# Side-chain swaps in a minibinder for the molybdopterin synthase catalytic subunit

On the catalytic subunit of molybdopterin synthase, two helices and neighboring strands form a surface where tryptophan, tyrosine and methionine sit among lysines and glutamates. A helical minibinder of 76 residues is modelled over this patch. Every structure and binding outcome here is a computer prediction, with no measurement behind it.

Target sequence: MSTVQGKDHIKLTTDQLSVEELTTLVTSPTSGAISVFIGTTRNNFAGKTVLRLEYEAYEAMAETELRKICAQIRERWEVENIAVFHRLGCVPITESSVIIAISSPHRTAGLEAVRYAIDTLKATVPIWKKELYEEGNPTWKENKECSWSS

Starting binder: SEEDDKEIYDSSSEFLKIDPLAALKFFKKIFSEPFNDEEEKEKVKIFKRLLKKALKEEKKNVPEEIYNELEEAINN

Computed backbone of the complex, before any changes:
């Protein structure tokens, strides 16, 4: 029987991310687990209050590298569907900058794959973030752009 | 890690072959910005080192003007 090849769902978007969207995309009757990582914006960094994050990426390069990560995961773990969504531009406090969802027959492979995905994404994918801090100065108001143009 | 470094080098080399002007525009912008996060500063440092290595290897595939501007941005 030819197995249905698992699908890789990759999205770079300025839109707000939805965990439900990713979990729906990866759901499968042959997978008993969905493993998820959600990266969110914290309000504190190095003792300073963070107002928001701003993300910039070269979308074609970043998408290509995310597809390579998916391929590397499939070489190492038994997983079915992979979804990796990363938000670009302005990501306000508490909102998600990245969500990774991976379905797998069993939980261990999925959990390990998700950890690999986020660690490798942060280290190798050309997406950078800037923190905008609350310091009570005009610089924060003058930097009114919520995103780097893509 | 060595595996991460290899991927950064390979991806840098690939993008220099595909679209050196886009690579210049993106990395010139990134390398000109100050970063406060130590993790981001380290990522910039690693990317500068590996992109410089890839740029030298891909010299024949990169127009001279783009090569010079990108090398300058890396070294600044």
């Amino acid at each position: 029987m030819s197995t249905v090849q698992g699908k890789d769902h990759i999205k770079l978007t300025t839109d707000q991310l939805s965990v439900e969207e990713l979990t729906t995309l990866v759901t499968s009757p042959t997978s008993g687990a969905i493993s998820v990582f959600i990266g969110t914006t914290r309000n504190n960094f190095a003792g300073k209050t963070v107002l928001r994050l701003e993300y910039e990426a070269y979308e074609a390069m970043a998408e290509t590298e995310l597809r390579k990560i998916c391929a590397q995961i499939r070489e190492r773990w038994e997983v079915e569907n992979i979804a990796v969504f990363h938000r670009l531009g302005c990501v306000p406090i508490t909102e998600s900058s990245v969500i990774i969802a991976i379905s797998s027959p069993h939980r261990t492979a999925g959990l390990e794959a998700v950890r690999y995905a986020i660690d490798t994404l942060k280290a190798t994918v050309p997406i950078w973030k800037k923190e905008l801090y609350e310091e009570g100065n005009p610089t924060w108001k003058e930097n009114k752009e919520c995103s780097w143009s893509s | 890690s060595e595996e991460d470094d290899k991927e950064i080098y390979d991806s840098s080399s690939e993008f220099l072959k595909i679209d050196p002007l886009a690579a210049l525009k993106f990395f010139k912008k990134i390398f000109s910005e100050p970063f406060n996060d130590e993790e981001e500063k380290e990522k910039v440092k690693i990317f500068k080192r590996l992109l410089k290595k890839a740029l030298k290897e891909e010299k024949k595939n990169v127009p001279e003007e783009i090569y010079n501007e990108l090398e300058e941005a890396i070294n600044n």

Each round makes one or two swaps in the best binder so far, called the parent.

## Round 1: Phe15Leu

Phe15, in the binder's first helix, rests against the target's Ala60, Met61 and Thr64. Swapping it for leucine is predicted to diminish binding sharply, and no reliable bound structure emerges. Leucine is still hydrophobic, but probably cannot cover the same surface as the broad, flat ring.

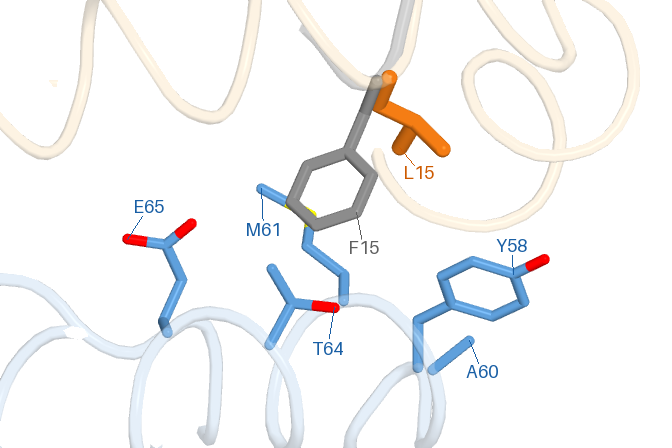
Phe15Leu overlaid on the parent's pose, with the old side chain gray, the new one orange, and target residues including Ala60, Met61 and Thr64 blue. Throughout, dashed lines are the polar contacts of just the one model drawn; the text goes by what most predictions agree on, which may be fewer bonds.

## Round 2: Phe15Glu

Glutamate now replaces the same ring beside target Ala60, Met61 and Thr64. The variant underperforms badly in silico, with no dependable placement. Burying a charge is costly, and together with the leucine result, this suggests the site favors a large aromatic group.

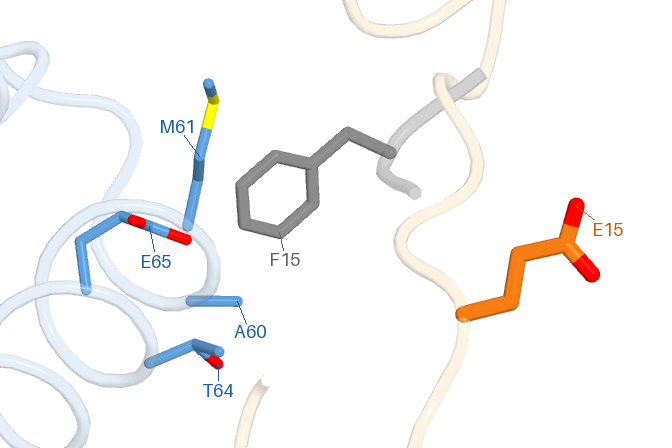
Phe15Glu on the parent's pose, beside target Ala60, Met61, Thr64 and Glu65.

## Round 3: Lys43Glu

In the binder's third helix, Lys43 lies against target Trp128 and hydrogen bonds to the backbone of Lys122, Val125 and Ile127. With glutamate here, predicted binding is greatly reduced and the complex is uncertain. Lysine can donate hydrogen bonds to backbone carbonyls at the end of a target helix, whereas a carboxylate would probably repel them.

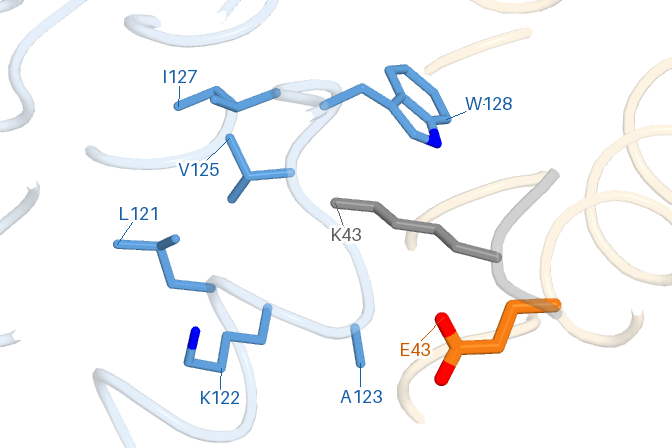
Lys43Glu on the parent's pose, with target Lys122, Val125, Ile127 and Trp128.

## Round 4: Ile30Met and Glu38Thr

Methionine replaces the second helix's Ile30, which contacts target Trp128, and threonine replaces the third helix's Glu38, which only grazes target Phe45. The pair is predicted to be strongly deleterious, leaving no trustworthy contacts to inspect. Disturbed packing on the tryptophan is plausible, but the two effects cannot be separated.

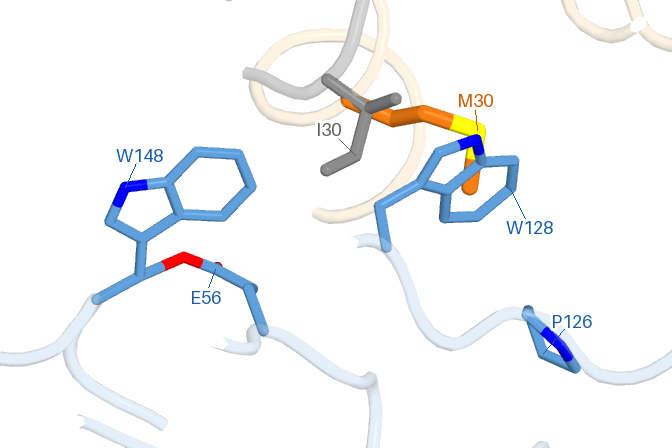
Ile30Met on the parent's pose, near target Glu56, Trp128 and Trp148.

## Round 5: Ser11Leu

The binder's small Ser11, in the first helix, sits against target Glu65. Leucine at this position falls far below the parent in silico and yields no convincing complex. A bulky, nonpolar side chain may crowd the glutamate while offering it no polar partner.

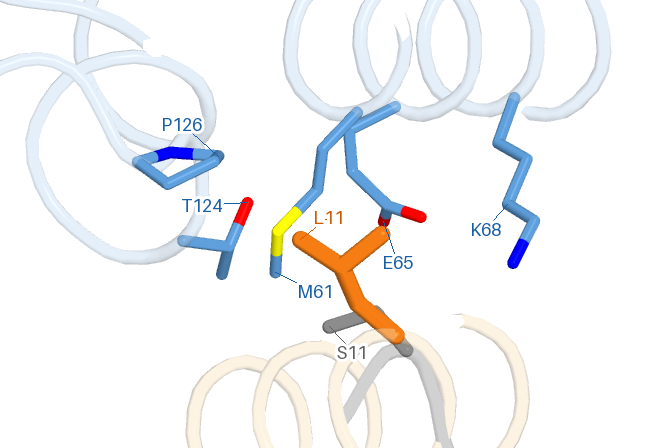
Ser11Leu on the parent's pose, near target Met61, Glu65 and Lys68.

## Round 6: Lys29Trp

Lys29, on the binder's second helix, forms a salt bridge with target Glu56 and leans on Trp148. Predicted binding drops steeply when it becomes tryptophan, and the binder's placement is unresolved. Losing the charge pair is a likely cause, and the large ring may also be hard to fit.

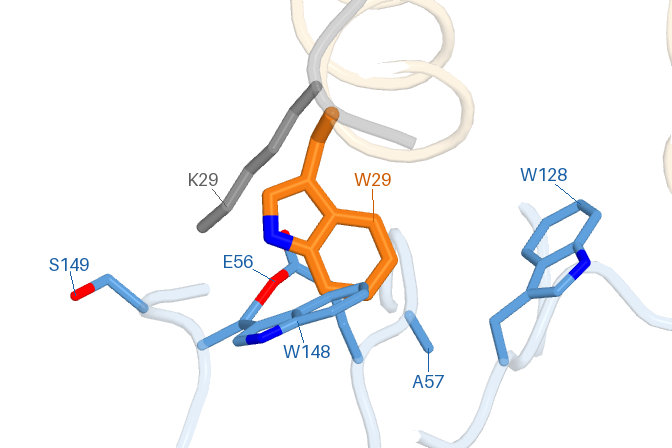
Lys29Trp on the parent's pose, with target Glu56, Trp128 and Trp148.

## Round 7: Lys43Tyr

Tyrosine takes the place of binder Lys43, which bonds to the target backbone and touches Trp128. The swap is predicted to be highly deleterious, again without a reliable structure. Both replacements tried here remove the ammonium group, suggesting that its positive charge and ability to donate several hydrogen bonds matter.

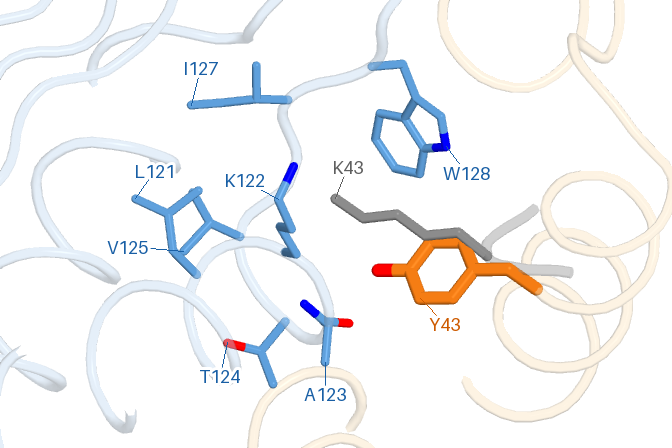
Lys43Tyr on the parent's pose, with target Lys122, Val125, Ile127 and Trp128.

## Round 8: Ile8Asn

Ile8, in the binder's first helix, touches target Thr124. The asparagine variant outperforms the starting design in silico and becomes the parent.

Asn8 makes no lasting target contact, but other residues adjust. Binder Ser11 gains a hydrogen bond to target Glu65, binder Phe27 reaches target Tyr58, and binder Glu7 no longer sits close to the like-charged Glu65. Meanwhile, binder Glu3 and Asp4 lose their respective contacts with target Arg76 and Thr124. The benefit may come indirectly, from a small resettling of the helix.

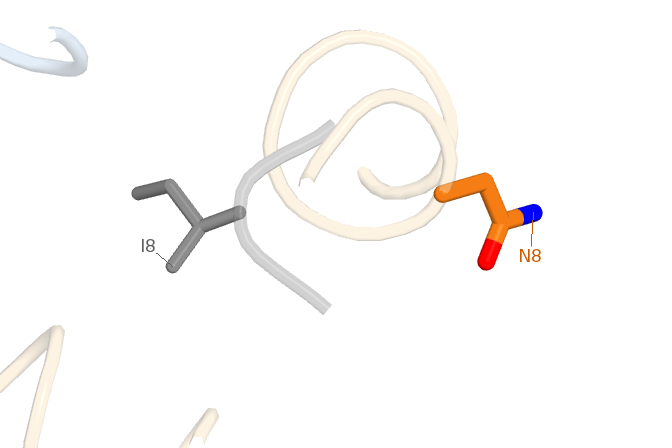
Ile8Asn with the old binder overlaid on the new pose and no target residue near enough to draw.

## Round 9: Tyr9Lys and Val44Ile

Binder Tyr9, whose backbone hydrogen bonds to target Lys68, becomes lysine. In the third helix, Val44, which meets target Trp128, becomes isoleucine. Together they are predicted to diminish binding severely, and no clear docking arrangement remains. Either the added charge or the extra bulk could be responsible.

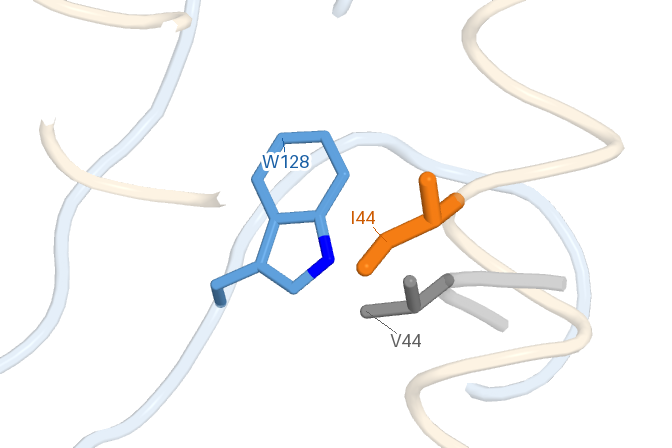
Val44Ile beside target Trp128.

## Round 10: Tyr9Lys

The first-helix swap now comes alone, at the position whose backbone bonds to target Lys68. Predicted binding is again far lower, with no credible complex. Tyr9Lys is therefore enough to cause a large loss, and Val44Ile remains unjudged. A backbone bond does not explain this side-chain preference, though repulsion from Lys68 or poorer packing within the binder might.

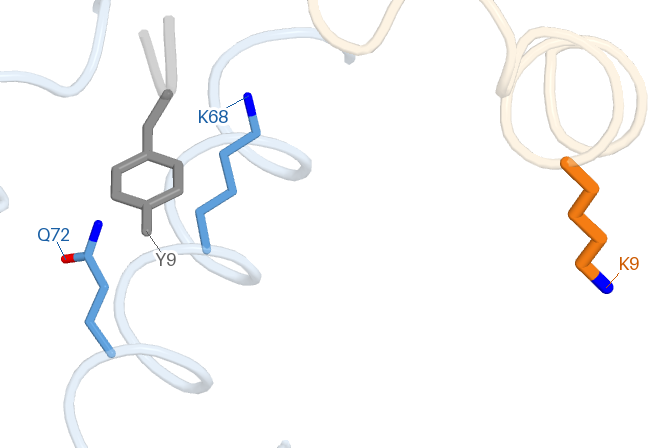
Tyr9Lys on the parent's pose, near target Lys68 and Gln72.

## Round 11: Asn8Ile and Asn36Asp

Binder Asn8, which has no steady target partner, reverts to isoleucine. Asn36, in the loop between the second and third helices, brushes target Phe45, Glu131 and Tyr133, and becomes aspartate. The combination is predicted to boost binding, and both swaps carry forward.

Ile8 touches target Thr124 again, and binder Glu3, Asp4 and Glu7 regain the interactions lost in round 8. Asp36 settles against target Tyr133 and hydrogen bonds to it, despite the nearby negative charge of Glu131. This parent differs from the start only by Asn36Asp, so that swap accounts for its lead over the start. A carboxylate is probably a better acceptor than an amide for the tyrosine hydroxyl.

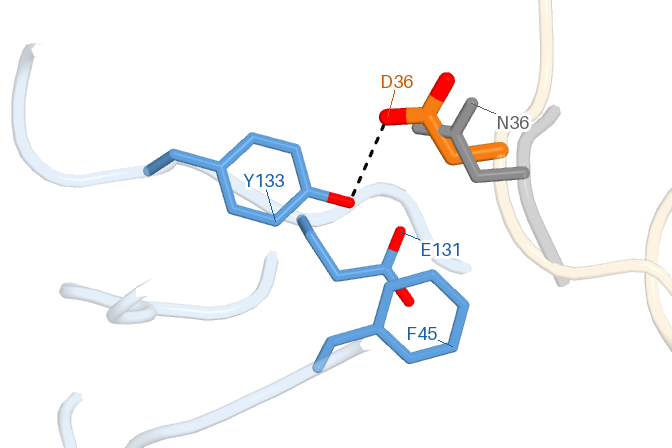
Asn36Asp with target Phe45, Glu131 and Tyr133.

## Round 12: Phe35Ser and Glu40Gln

Serine replaces the binder loop's Phe35, which covers target Trp128 and Lys130. Glutamine replaces the third helix's Glu40, which touches Trp128 and holds target Lys129 through a salt bridge and a hydrogen bond to its backbone. This variant greatly underperforms the parent in silico.

Ser35 hydrogen bonds to target Glu131 but gives up the ring's packing, while Gln40 keeps its contacts apart from the salt bridge. Farther away, binder Phe15 slips off target Ala60 and Thr64. Lost packing and lost charge pairing may both contribute.

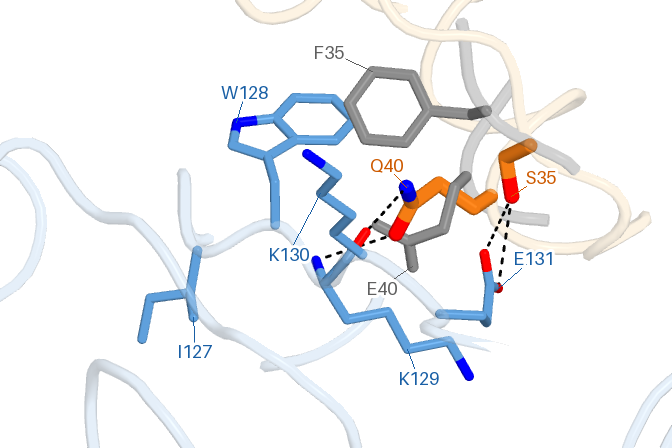
Phe35Ser and Glu40Gln with target Trp128, Lys129, Lys130 and Glu131.

## Round 13: Phe27Val

From the binder's second helix, Phe27 spans target Tyr58, Met61 and Trp128. Shrinking it to valine is predicted to be very deleterious. Val27 has no consistent target contact, apparently being too short to reach. Binder Phe31 picks up a contact with Trp128, but binder Glu40 loses its own, and the rearrangement does not seem to make up for the missing ring.

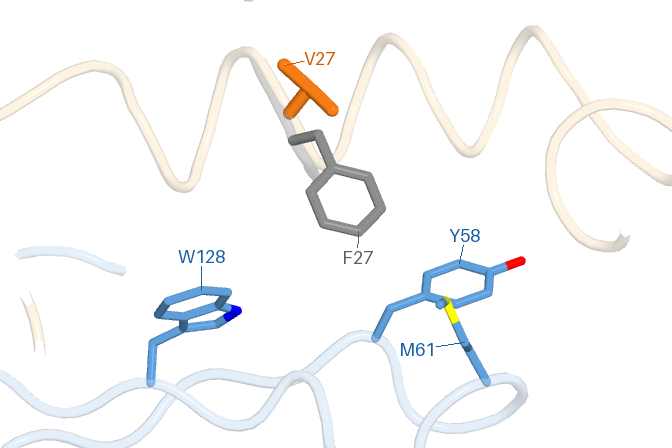
Phe27Val with target Tyr58, Met61 and Trp128.

## Round 14: Glu40Ile

Binder Glu40, the partner of target Lys129 and a neighbor of Trp128, changes to isoleucine. Predicted binding is heavily reduced, and the binder cannot be placed with confidence. Isoleucine can supply neither the salt bridge nor the side-chain hydrogen bond. Both variants lacking this carboxylate fare poorly, consistent with a need for negative charge here.

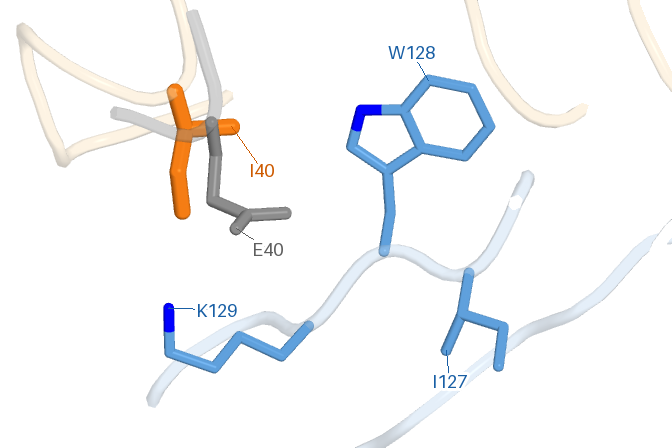
Glu40Ile on the parent's pose, beside target Ile127, Trp128 and Lys129.

## Round 15: Asp37Leu

In the binder's loop, Asp37 touches target Phe45 and pairs with Lys129, close to the like-charged Glu131. Leucine here underperforms by a wide margin in silico, giving no settled structure. The salt bridge seems to be worth more than relief from repulsion or a greasier neighbor for Phe45.

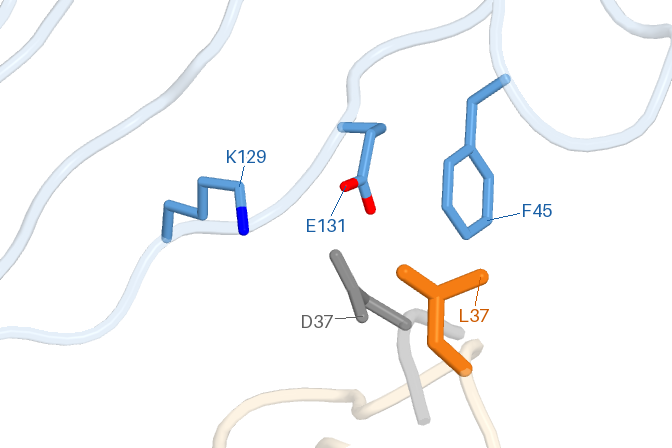
Asp37Leu on the parent's pose, with target Phe45, Lys129 and Glu131.

## Round 16: Glu33Arg and Phe35Ile

Two binder loop residues change: Glu33, salt-bridged to target Lys130, becomes arginine, and Phe35, lying on Trp128 and Lys130, becomes isoleucine. The swaps are predicted to diminish binding drastically, and the bound geometry is unclear. Arginine could repel the lysine and isoleucine could cover less surface, but neither is tested alone.

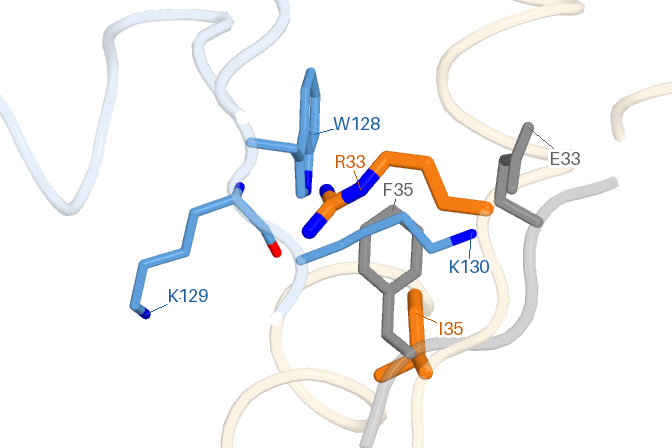
Glu33Arg and Phe35Ile on the parent's pose, with target Trp128, Lys129 and Lys130.

## Round 17: Phe26Tyr

Phe26, in the binder's second helix, nestles among target Ala57, Tyr58 and Trp128, and tyrosine adds a hydroxyl to its ring. Predicted binding is much reduced, with no reliable complex. The site may lack either the room or a hydrogen-bond partner for that oxygen.

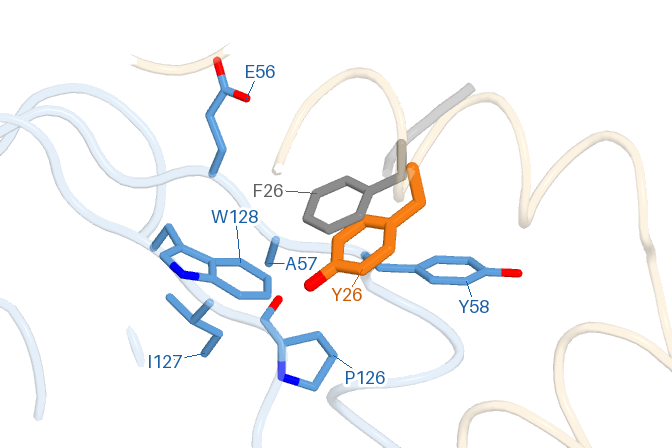
Phe26Tyr on the parent's pose, among target Ala57, Tyr58 and Trp128.

## Round 18: Glu7Ser

Glu7, in the binder's first helix, forms a salt bridge with target Lys68 while lying near the negative Glu65. A swap to serine is predicted to be beneficial, making this variant the parent.

Ser7 hydrogen bonds to both target residues, and its backbone also bonds to Lys68. Binder Glu14 loses its own salt bridge to Lys68, and binder Glu33 approaches the like-charged target Glu56. Those costs are apparently outweighed by a small, neutral hydroxyl that can engage both halves of a mixed-charge patch.

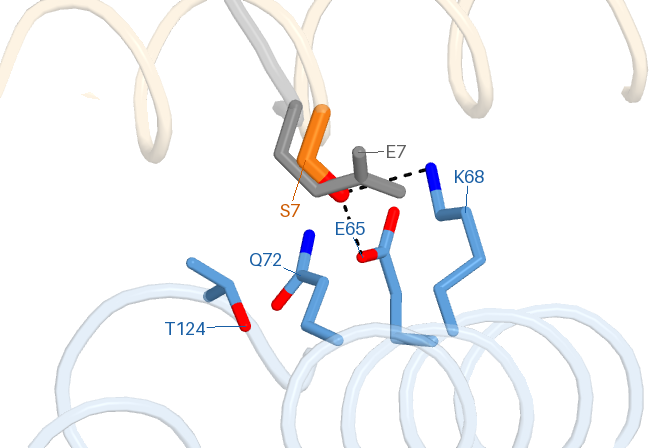
Glu7Ser with target Glu65, Lys68, Gln72 and Thr124.

## Round 19: Asp19His

Asp19, in the loop after the binder's first helix, makes only glancing contact with target Tyr58. Histidine here is predicted to be strongly deleterious, leaving the pose in doubt. So slight a contact does not explain the loss; the aspartate may help shape the binder's own turn.

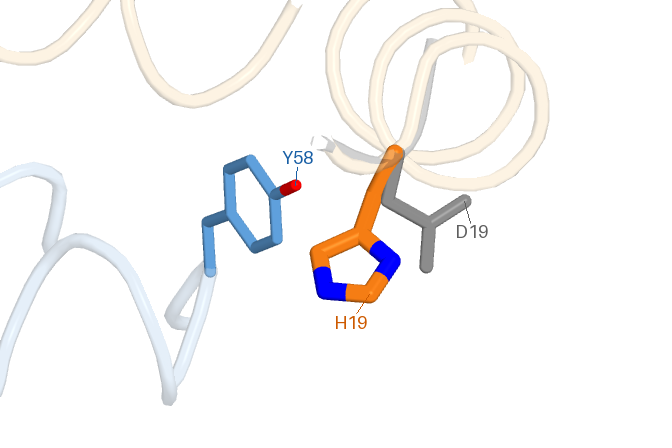
Asp19His on the parent's pose, near target Tyr58.

## The resulting design

The best design is the round 18 variant, which differs from the start by Glu7Ser and Asn36Asp. It far outperforms the starting binder in silico, and its interface is modelled with confidence.

Final binder: SEEDDKSIYDSSSEFLKIDPLAALKFFKKIFSEPFDDEEEKEKVKIFKRLLKKALKEEKKNVPEEIYNELEEAINN

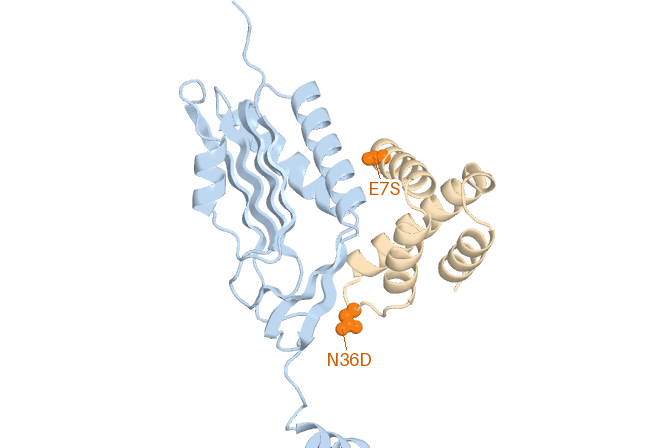
The whole final complex, with the target pale blue, the binder pale orange, and the Glu7Ser and Asn36Asp side chains as orange spheres.

## What this target wants from a binder

The predictions favor a closely fitted hydrophobic center over target Tyr58, Met61 and Trp128. Phenylalanine is preferred at binder positions 15, 26 and 27 over each alternative tried. Binder Ile30, Phe35, Val44 and Phe47 complete the packing around the tryptophan, although none is tested individually.

Around that center, the models favor specific polar partners: binder Lys43 for the target backbone, Lys29 for target Glu56, and acids at positions 37 and 40 for target Lys129. Aspartate at binder position 36 suits target Tyr133, while small hydroxyl side chains at 7 and 11 suit the target's Glu65 and Lys68.

The predictions argue against shrinking the central rings or making them polar, replacing salt bridges with hydrophobic groups, and putting nonpolar bulk at position 11. They also favor keeping binder Tyr9 and Asp19, a reminder that a side chain with little target contact is not necessarily free to change.